The target was a putative gamma-glutamylcyclotransferase from Saccharophagus degradans, or possibly one domain of it: MSKHIFTYGSLMFAPVWRGIVDGKYRHLSAAATGIKRVKIVGQSASESYPVAFRHPSAPWLTGQLYLNVEPSDLQKLDAFEGSYYQRETIQVIADGTPYQADIYLLKRQYLHLATELPWSPQDFERDHLEAFIREYSPA

The starting binder was an antibody Fv: VH: EVKLVESGGDLVKPGGSLKLSCAASGFTVSSYAMSWVRQTPDKRLEWVATISELVGETYYPDSVKGRFTISRDNAKNTLYLQIDSLKSEDTAIYFCARNFQTSFLGYWGQGTSVTVSS VL: DIVMTQSPATLSVTPGDRVSLSCRASQTGNSVVHWYQQKSHESPRLLIKFNNKLVSGIPSRFSGSGSGSDFTLSINSVEPEDVGVYYCQNYDGNILTFGGGTKLEIK

This is the structural model for those sequences.
């Protein structure tokens, strides 16, 4: 069964997304409430990707909504995210319209890996995206 | 530049023990999941251990569970594999490898050879 | 546990041949497969990730296809440097499983 996917980290960027999934999907800017995005603990790895978790007081989180992602590509995304995350369904709003979309959230047992430092998509794109893409295509 | 160098492979008798080391450079070993994969004389590859990034949770296949222990020393930036109760079927070249966030092994060491014979 | 079955075990070819190497997962459904090449006296290296995504620096004559439980690595014109053993690998539930390998030889 296909699913909408709401992305908030490295998957928001087309080169990362295209390095994993095969299909071509429409995507829209979207926002979620009650989801907090921060940097993960660690040194160099913490600046490569964020973590997100449910937090009732979190401000609206902007991300990218990919529509009707096919099951074979969902399996690739699940494999990409690994064991610290689980895929959960939330409501997001895109252009005034609500969608039920899946999001990769940090598992409760791993919440101690979250920092208090916000993760910036602009900083990631400027400083880390090129290196991040290279890590998934080791020379 | 990422580099992984295994050492500690030896000729040992069944029932013995051996500790393999993997010196990592160019990255912090605790920031990545790390694995051991062995190659038996018939050229088959067999995954034998993973330690997760940061938290350090460990995973093993049933074939080695209870005998193999993966660990790391963050101060020395080194990964280890303790192999106890050695069996002849443990004869192999042992590679350490760095997992990425996902399921594949992008960087491999050169391997260290373990031979178990009476 | 998932078993990854590769066929054929050995493939003898002439340079320029188009070849296909098969990998089948024992569990039906949505496996994700990565492919490695190991040349003589070398460590394995990653060729293909996520079924069909060619790793940067790998020649374009290599490609991957398949989904579900059946996967194929193709070389559209084999070169002498392609001699080696090719492995598929699945990841599921923190378990990594390799296929038995296909040895590619030049005849």
């Amino acid at each position: 069964m296909s699913k909408h996917i709401f992305t908030y980290g490295s998957l928001m960027f087309a080169p990362v997304w295209r390095g994993i999934v095969d299909g071509k999907y429409r995507h829209l800017s979207a926002a979620a409430t009650g989801i907090k995005r921060v940097k993960i603990v660690g040194q160099s790895a913490s600046e490569s990707y964020p973590v997100a978790f449910r937090h009732p007081s979190a401000p609206w989180l902007t991300g990218q909504l990919y529509l009707n992602v096919e099951p074979s590509d969902l399996q690739k995304l699940d494999a990409f995210e690994g064991s610290y995350y689980q895929r959960e369904t939330i409501q997001v709003i895109a252009d005034g319209t609500p969608y039920q979309a899946d999001i990769y959230l940090l598992k409760r047992q791993y919440l101690h890996l979250a920092t208090e430092l916000p993760w910036s998509p602009q900083d990631f794109e400027r400083d880390h995206l090129e290196a991040f893409i290279r890590e998934y295509s080791p020379a | 530049e990422v580099k992984l160098v295994e050492s500690g492979g030896d000729l040992v008798k069944p029932g013995g023990s051996l500790k393999l080391s993997c010196a990592a450079s160019g990255f912090t070993v605790s920031s990545y999941a790390m694995s051991w994969v062995r190659q038996t004389p018939d050229k088959r590859l067999e995954w034998v251990a993973t330690i997760s990034e940061l938290v350090g949770e460990t995973y093993y296949p049933d074939s080695v569970k209870g005998r193999f222990t993966i660990s790391r020393d963050n101060a020395k930036n080194t990964l280890y594999l303790q192999i106890d109760s050695l069996k002849s079927e443990d004869t192999a070249i042992y590679f350490c490898a760095r997992n990425f966030q996902t399921s594949f092994l992008g960087y491999w060491g050169q391997g260290t050879s373990v031979t178990v014979s009476s | 546990d998932i078993v990854m079955t590769q066929s054929p075990a050995t493939l003898s070819v002439t340079p320029g041949d188009r070849v296909s190497l098969s990998c089948r997962a024992s569990q039906t459904g949505n496996s994700v497969v990565h492919w490695y090449q190991q040349k003589s006296h070398e460590s394995p290296r990653l060729l293909i990730k996520f079924n069909n995504k060619l790793v940067s620096g790998i020649p374009s004559r290599f490609s991957g296809s398949g989904s579900g439980s059946d996967f194929t690595l193709s070389i559209n014109s084999v070169e002498p440097e392609d001699v080696g053993v090719y492995y598929c690998q699945n990841y599921d539930g923190n378990i990594l499983t390799f296929g038995g390998g296909t040895k590619l030889e030049i005849k």

Binder residues are marked HC (heavy chain) or LC (light chain), unmarked residues belong to the target, and numbering is sequential along each chain. The site included helical surfaces around Ile20, Phe80 and Tyr136, together with neighboring loops. CDR-H2 lay against Tyr84 and Tyr110, CDR-H3 reached from Phe80 to Pro138, and the light chain covered Arg18 to Asp22 and the area around Lys76. Nothing here was measured; all structures and effects on binding are predictions.

The first design was HC Tyr32Glu + LC Phe50Tyr. The original tyrosine rested against Glu135, and the phenylalanine against Ile20, Lys76, Ala79 and Phe80. Predicted binding was reduced. HC Glu32 found no stable partner, while LC Tyr50 exchanged the Ala79 contact for a backbone hydrogen bond with Lys76. Giving up a ring for an acid near Glu135 may have contributed, though neither substitution was tested alone.

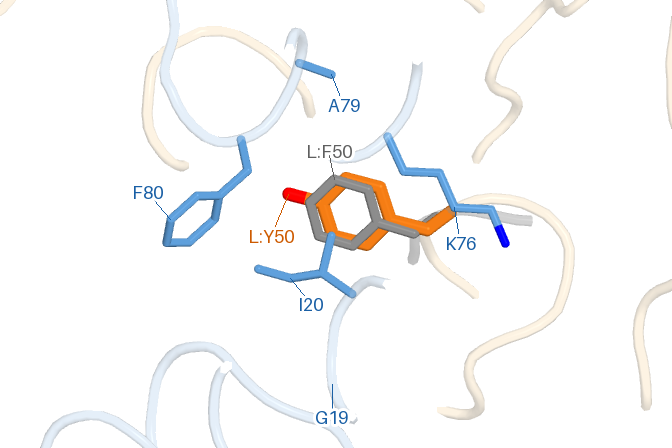
LC Phe50Tyr is shown near Ile20, Lys76, Ala79 and Phe80, with the old side chain gray, the new one orange and target residues blue. Each close-up shows one of several predicted models, with close polar atoms joined by dashes; the text follows the consensus of the predictions, so the two can differ.

HC Glu57Phe + HC Thr102Phe + LC Asn30Ser replaced a hydrogen-bond partner of Tyr110, a threonine against Ala79 and Phe80, and an asparagine against Gln75. Computed binding went down sharply. HC Phe57 met Tyr84 and Tyr110 but could not make the hydrogen bond, HC Phe102 lay against Ser83 instead, and LC Ser30 had no steady contact. The added rings apparently did not repay the losses.

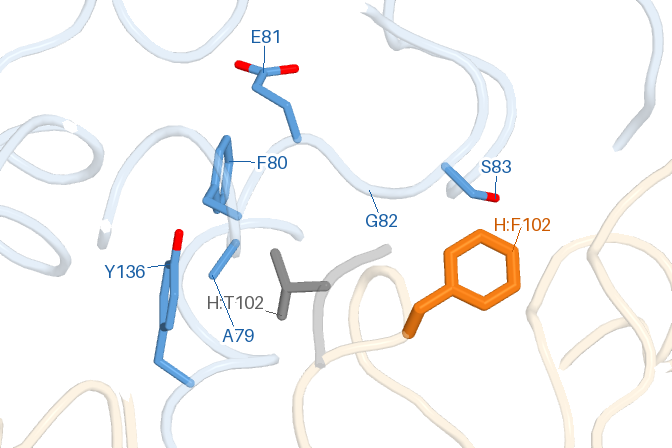
HC Thr102Phe is shown with Ala79 through Ser83 and Tyr136.

In HC Gln101Lys + LC Val55Ile, the glutamine had only grazed Phe80, Glu81, Gly82 and Phe132, and the valine had touched Ser137 and Pro138. This design was predicted to bind more tightly and became the parent sequence, the basis for further substitutions and comparisons. HC Lys101 formed a salt bridge with Glu81, whereas LC Ile55 retained only Ser137. The new charge pair was the likelier source of the gain.

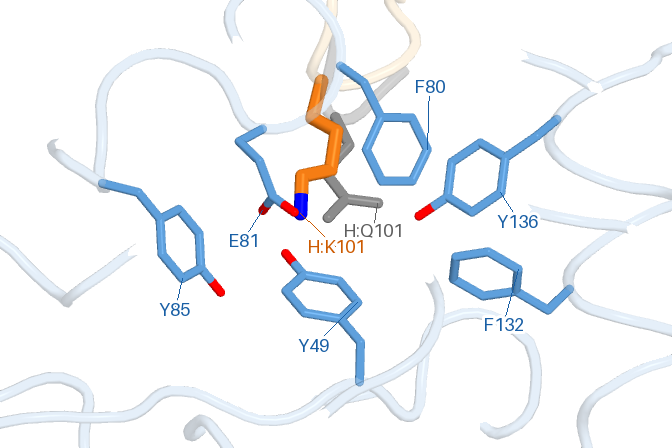
HC Gln101Lys is shown among Tyr49, Phe80, Glu81, Phe132 and Tyr136.

Next came HC Val55Thr + LC Lys53Arg + LC Ile55Val. The HC valine sat among Tyr84, Tyr110 and Leu113, the lysine hydrogen-bonded to the backbone of Arg18 and Val21, and the isoleucine touched Ser137. The design came out behind in the prediction. HC Thr55 added a hydrogen bond to Tyr84, and LC Val55 still met Ser137. LC Arg53 gained a salt bridge with Asp22 but lost the Val21 bond, suggesting that lysine's compact ammonium group fitted those backbone carbonyls better.

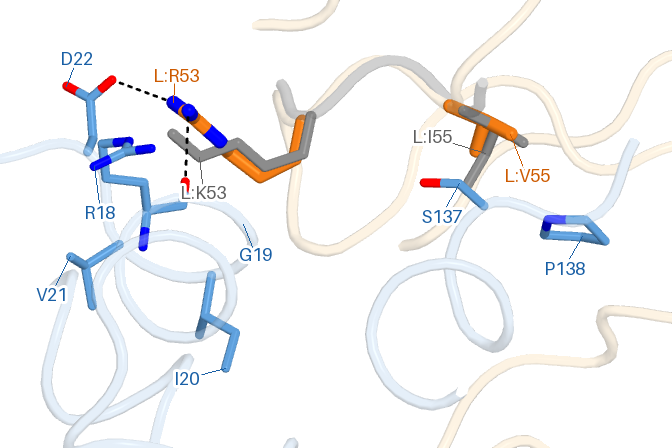
LC Lys53Arg and LC Ile55Val are shown with Arg18 through Asp22, Ser137 and Pro138.

HC Gly106Lys + LC Lys53Asn changed the same lysine, along with a glycine that just brushed Pro138. Predicted binding was again reduced. HC Lys106 hydrogen-bonded to the backbone of Arg134, Glu135 and Ser137, but HC Tyr107 lost Pro138, and the short, neutral LC Asn53 made neither of lysine's bonds. That both replacements came with a decline pointed toward a real role for LC Lys53.

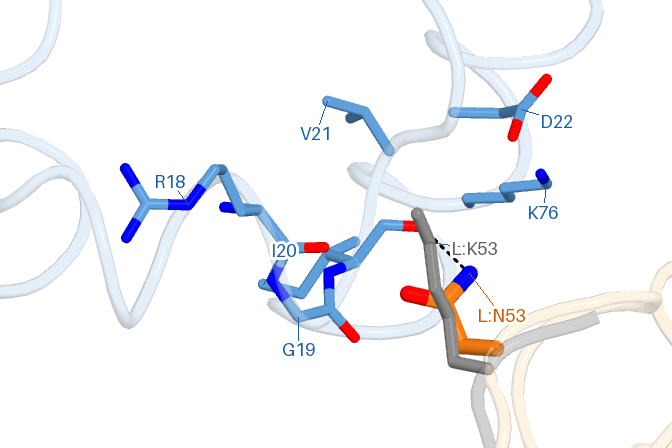
LC Lys53Asn is shown beside Arg18 through Asp22 and Lys76.

With HC Phe100Tyr + LC Val32Arg, the outgoing phenylalanine lay against Phe80 and Tyr136, and the valine against Gln75 and Lys76. The design was predicted to bind more weakly. HC Tyr100 kept both aromatic neighbors, while LC Arg32 touched Gln75 and Ala79, and both it and LC Asn51 lacked the earlier contact with Lys76. A positive charge near that lysine, or a hydroxyl with no partner among the rings, could have been responsible.

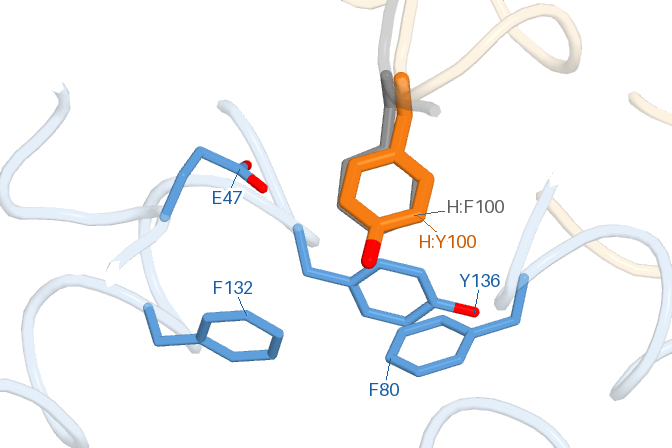
HC Phe100Tyr is shown with Glu47, Phe80, Phe132 and Tyr136.

HC Tyr32His + LC Asn52Ser followed. In this parent the tyrosine hydrogen-bonded to Ser46 and touched Glu47, and the asparagine bonded to Asp22. Computed binding went up, and both substitutions were carried forward. HC His32 hydrogen-bonded to Glu135, LC Ser52 preserved the Asp22 bond, and LC Lys53 came into contact with Asp22. Histidine may have suited its acidic surroundings, or the smaller serine may have made room for the lysine.

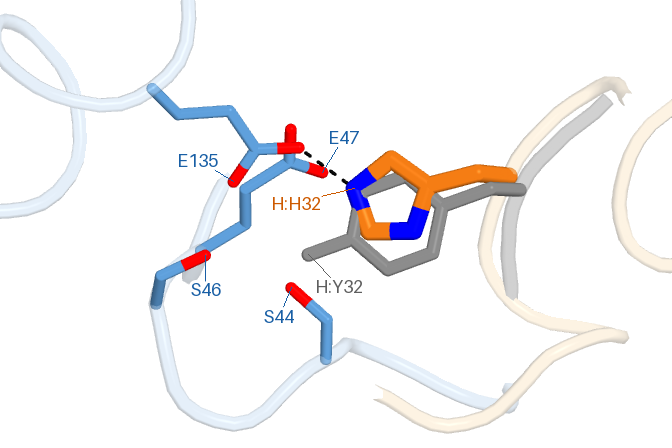
HC Tyr32His is shown with Ser44, Ser46, Glu47 and Glu135.

HC Ser52Val + HC Ser103Ile replaced one serine bonded to Tyr84 and another at the fringe of Ala79. The result was inferior by the score. HC Val52 touched Tyr84 without the hydrogen bond, HC Ile103 met Ala79 and Phe80, and LC Lys53 lost its Asp22 contact. Extra nonpolar contact was not enough; perhaps these β-branched side chains fitted their loops poorly.

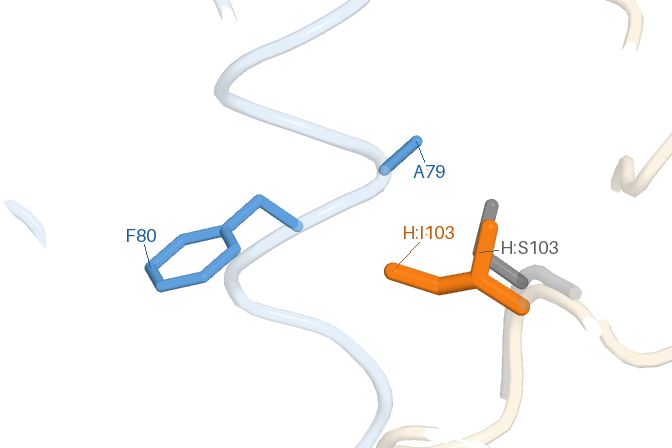
HC Ser103Ile is shown next to Ala79 and Phe80.

In HC Leu54Ile + LC Lys49Ile, the leucine had contacted Ile40 and the framework lysine had lain along Tyr136. Predicted binding was unchanged, and the parent sequence stayed. HC Ile54 extended its contacts to Val41 and Gly42, and LC Ile49 still met Tyr136, so an aliphatic surface seemed sufficient at both places.

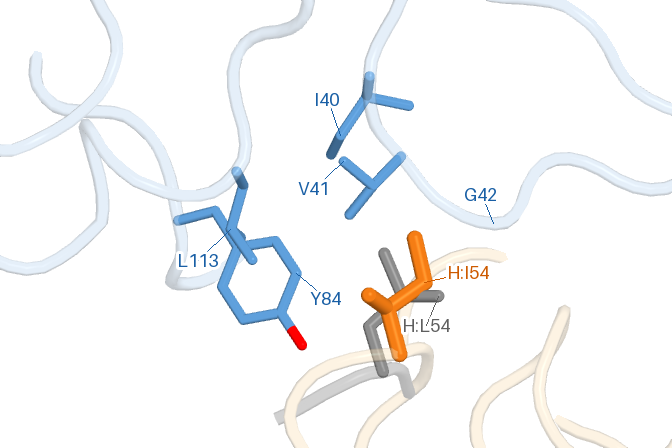
HC Leu54Ile is shown with Ile40, Val41, Gly42, Tyr84 and Leu113.

HC Phe100Asn + HC Phe104Tyr altered two rings that touched Tyr136, the first also reaching Phe80 and Glu135. Computed binding hardly moved. HC Asn100 kept Tyr136 and bonded to the Glu135 backbone, while HC Tyr104 only skimmed Tyr136 and HC His32 lost its hydrogen bond. The new polar contact may have offset the losses, and a ring at HC position 100 appeared dispensable.

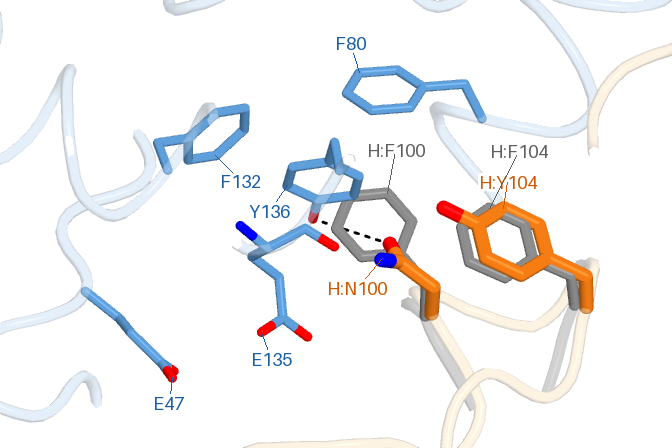
HC Phe100Asn and HC Phe104Tyr are shown with Phe80, Phe132, Glu135 and Tyr136.

HC Ser31Asn + HC Phe104Tyr + LC Asn30Gly involved a serine with no steady partner, the ring against Tyr136, and an asparagine touching Ser72 and Gln75. The prediction was level with the parent sequence. This time HC Tyr104 bonded to the Tyr136 backbone. HC Asn31 and LC Gly30 made only glancing contacts, but LC Gly29 gained a backbone hydrogen bond with Gln75, possibly making up for the missing side chain.

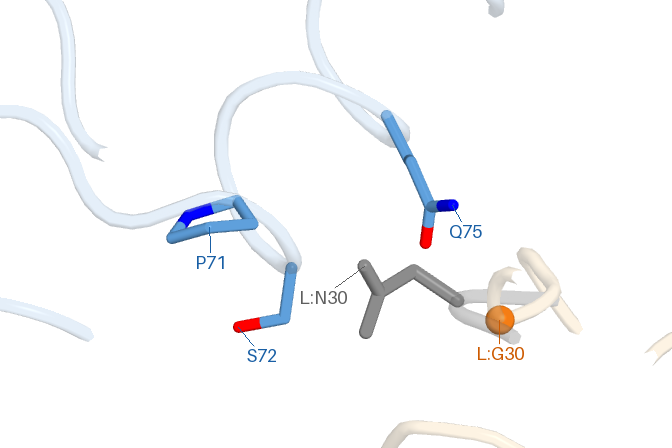
LC Asn30Gly is shown near Pro71, Ser72 and Gln75.

HC Ser31Asn + LC Asn51Arg changed that free serine again, plus an asparagine resting on Lys76. Predicted binding stayed about the same. HC Asn31 touched Glu47, and LC Arg51 formed a salt bridge with Asp22 while sitting close to the positive Lys76. Attraction and repulsion may have canceled.

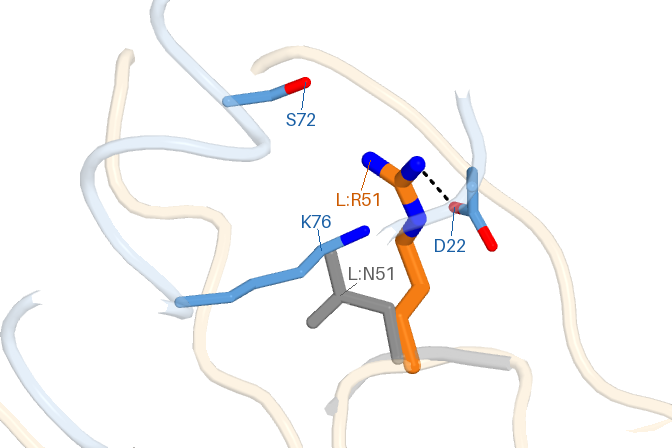
LC Asn51Arg is shown with Asp22, Ser72 and Lys76.

HC His32Asp + LC Asn30Leu removed the histidine bonded to Glu135 and the asparagine against Ser72 and Gln75. The design came out neither ahead nor behind in the prediction. HC Asp32 sat near the like-charged Glu47, while LC Leu30 touched Pro71 and Gln75 and made a backbone hydrogen bond with the latter. Either the leucine compensated, or an acid at HC position 32 cost little.

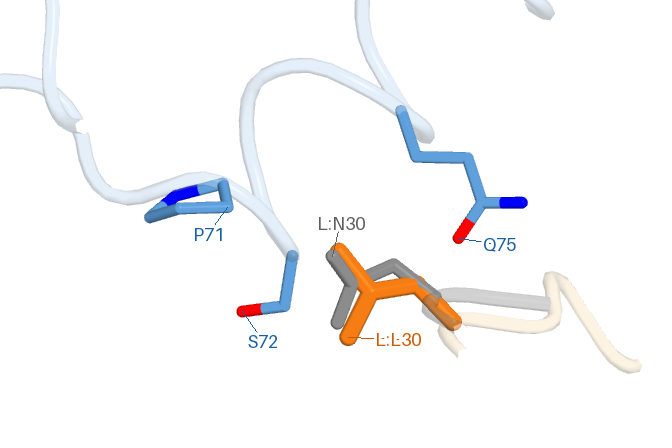
LC Asn30Leu is shown beside Pro71, Ser72 and Gln75.

In HC Ser52Leu + HC Asn99His + HC Thr102Gln, the serine had bonded to Tyr84, the asparagine had no stable contact, and the threonine now only grazed Ala79 and Gly82. Predicted binding was improved, making this the new parent sequence. HC Gln102 hydrogen-bonded to both the backbone and side chain of Ser83, which LC Asn94 also engaged. HC Leu52 lay against Tyr84, HC His99 stayed clear of the target, and HC His32 lost its Glu135 bond. Glutamine's amide plausibly served Ser83 as the earlier phenylalanine could not, though the credit cannot be divided. Leucine, like valine, gave up the serine's hydrogen bond, so that loss alone probably did not explain the earlier decline.

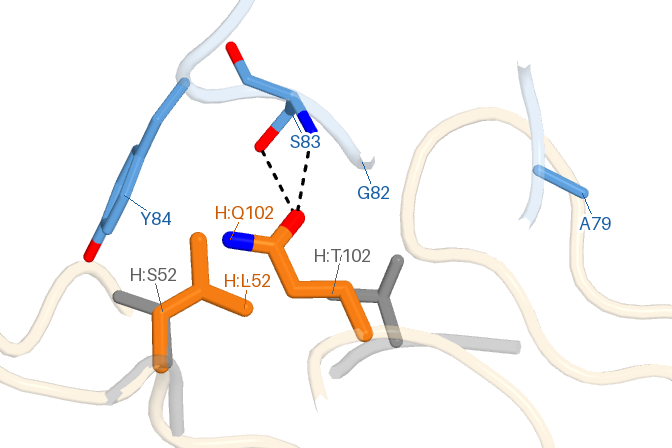
HC Thr102Gln and HC Ser52Leu are shown with Ala79, Gly82, Ser83 and Tyr84.

HC Ser31Asp + HC Leu54Tyr replaced a serine loosely adjoining Gly42 and Glu47 and a leucine against Ile40 and Leu113. Computed binding held steady. HC Asp31 bonded to the Gln43 backbone, and HC Tyr54 covered Ile40 through Gly42 but left Leu113. This edge of the site seemed to accept varied side chains without rewarding them.

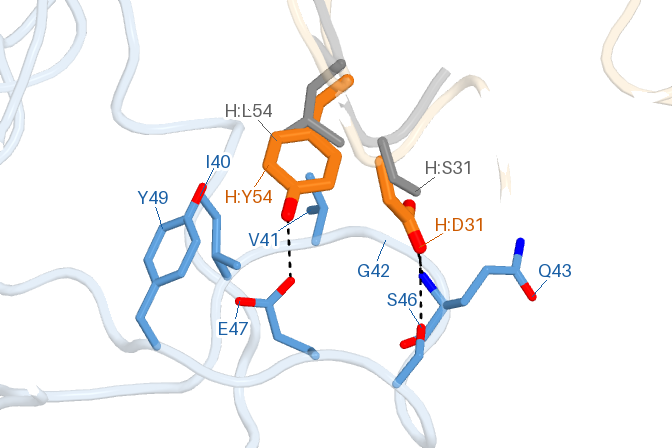
HC Leu54Tyr and HC Ser31Asp are shown with Ile40 through Gln43, Ser46 and Glu47.

HC Ser31Arg + HC Phe104Asn took the same serine and the ring against Tyr136. Predicted binding was essentially unchanged. HC Arg31 made a salt bridge with Glu47 and a hydrogen bond to Ser44, but HC Asn104 had no steady contact, and HC Phe100 lost Phe80, Phe132 and Glu135. A polar gain may have balanced the poorer aromatic packing.

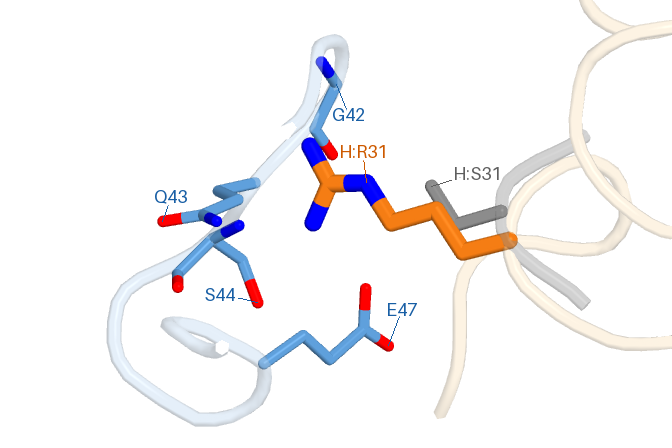
HC Ser31Arg is shown with Gly42, Gln43, Ser44 and Glu47.

For HC Glu53Asp + LC Phe50Tyr, the glutamate had touched Tyr84 and shared a backbone hydrogen bond with it, and the phenylalanine had met Ile20, Lys76, Phe80 and Tyr136. The design was comparable to its parent by the score. HC Asp53 added a hydrogen bond to Tyr84, while LC Tyr50 kept all but Tyr136. Tyrosine was thus tolerable in this setting, hinting that HC Tyr32Glu mattered more in the first design.

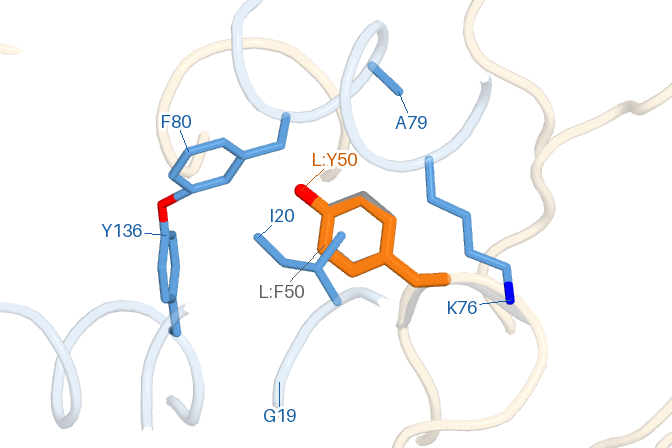
LC Phe50Tyr is shown among Ile20, Lys76, Ala79, Phe80 and Tyr136.

The best design overall combined HC Tyr32His + Ser52Leu + Asn99His + Gln101Lys + Thr102Gln with LC Asn52Ser + Val55Ile. It was predicted to bind much more tightly than the starting Fv, with a confidently modeled interface.

Its sequence was: VH: EVKLVESGGDLVKPGGSLKLSCAASGFTVSSHAMSWVRQTPDKRLEWVATILELVGETYYPDSVKGRFTISRDNAKNTLYLQIDSLKSEDTAIYFCARHFKQSFLGYWGQGTSVTVSS VL: DIVMTQSPATLSVTPGDRVSLSCRASQTGNSVVHWYQQKSHESPRLLIKFNSKLISGIPSRFSGSGSGSDFTLSINSVEPEDVGVYYCQNYDGNILTFGGGTKLEIK

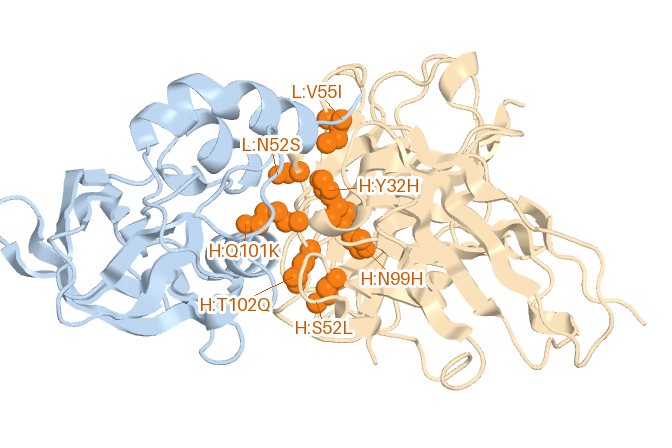
The whole final complex is shown with the target pale blue, the binder pale orange and side chains that differ from the start as orange spheres.

The predictions favored polar side chains matched to specific partners: lysine at HC 101 for Glu81, glutamine at HC 102 for Ser83, lysine at LC 53 for the Arg18 and Val21 backbone, and a small hydrogen-bond donor at LC 52 for Asp22. HC Arg98 with Glu135 and HC Glu57 with Tyr110 completed that pattern. Nonpolar contact came from HC Leu52 and HC Val55 around Tyr84, and from a ring at LC 50 against Ile20 and Phe80. HC Phe100 and HC Phe104 covered Tyr136 but were replaceable, as were the residues at HC 31, HC 54 and LC 30.

With the caution that every substitution was tested in company, the predictions argued against replacing LC Lys53, placing phenylalanines at HC 57 and HC 102, pairing β-branched residues at HC 52 and HC 103, or combining arginine at LC 32, near Lys76, with tyrosine at HC 100.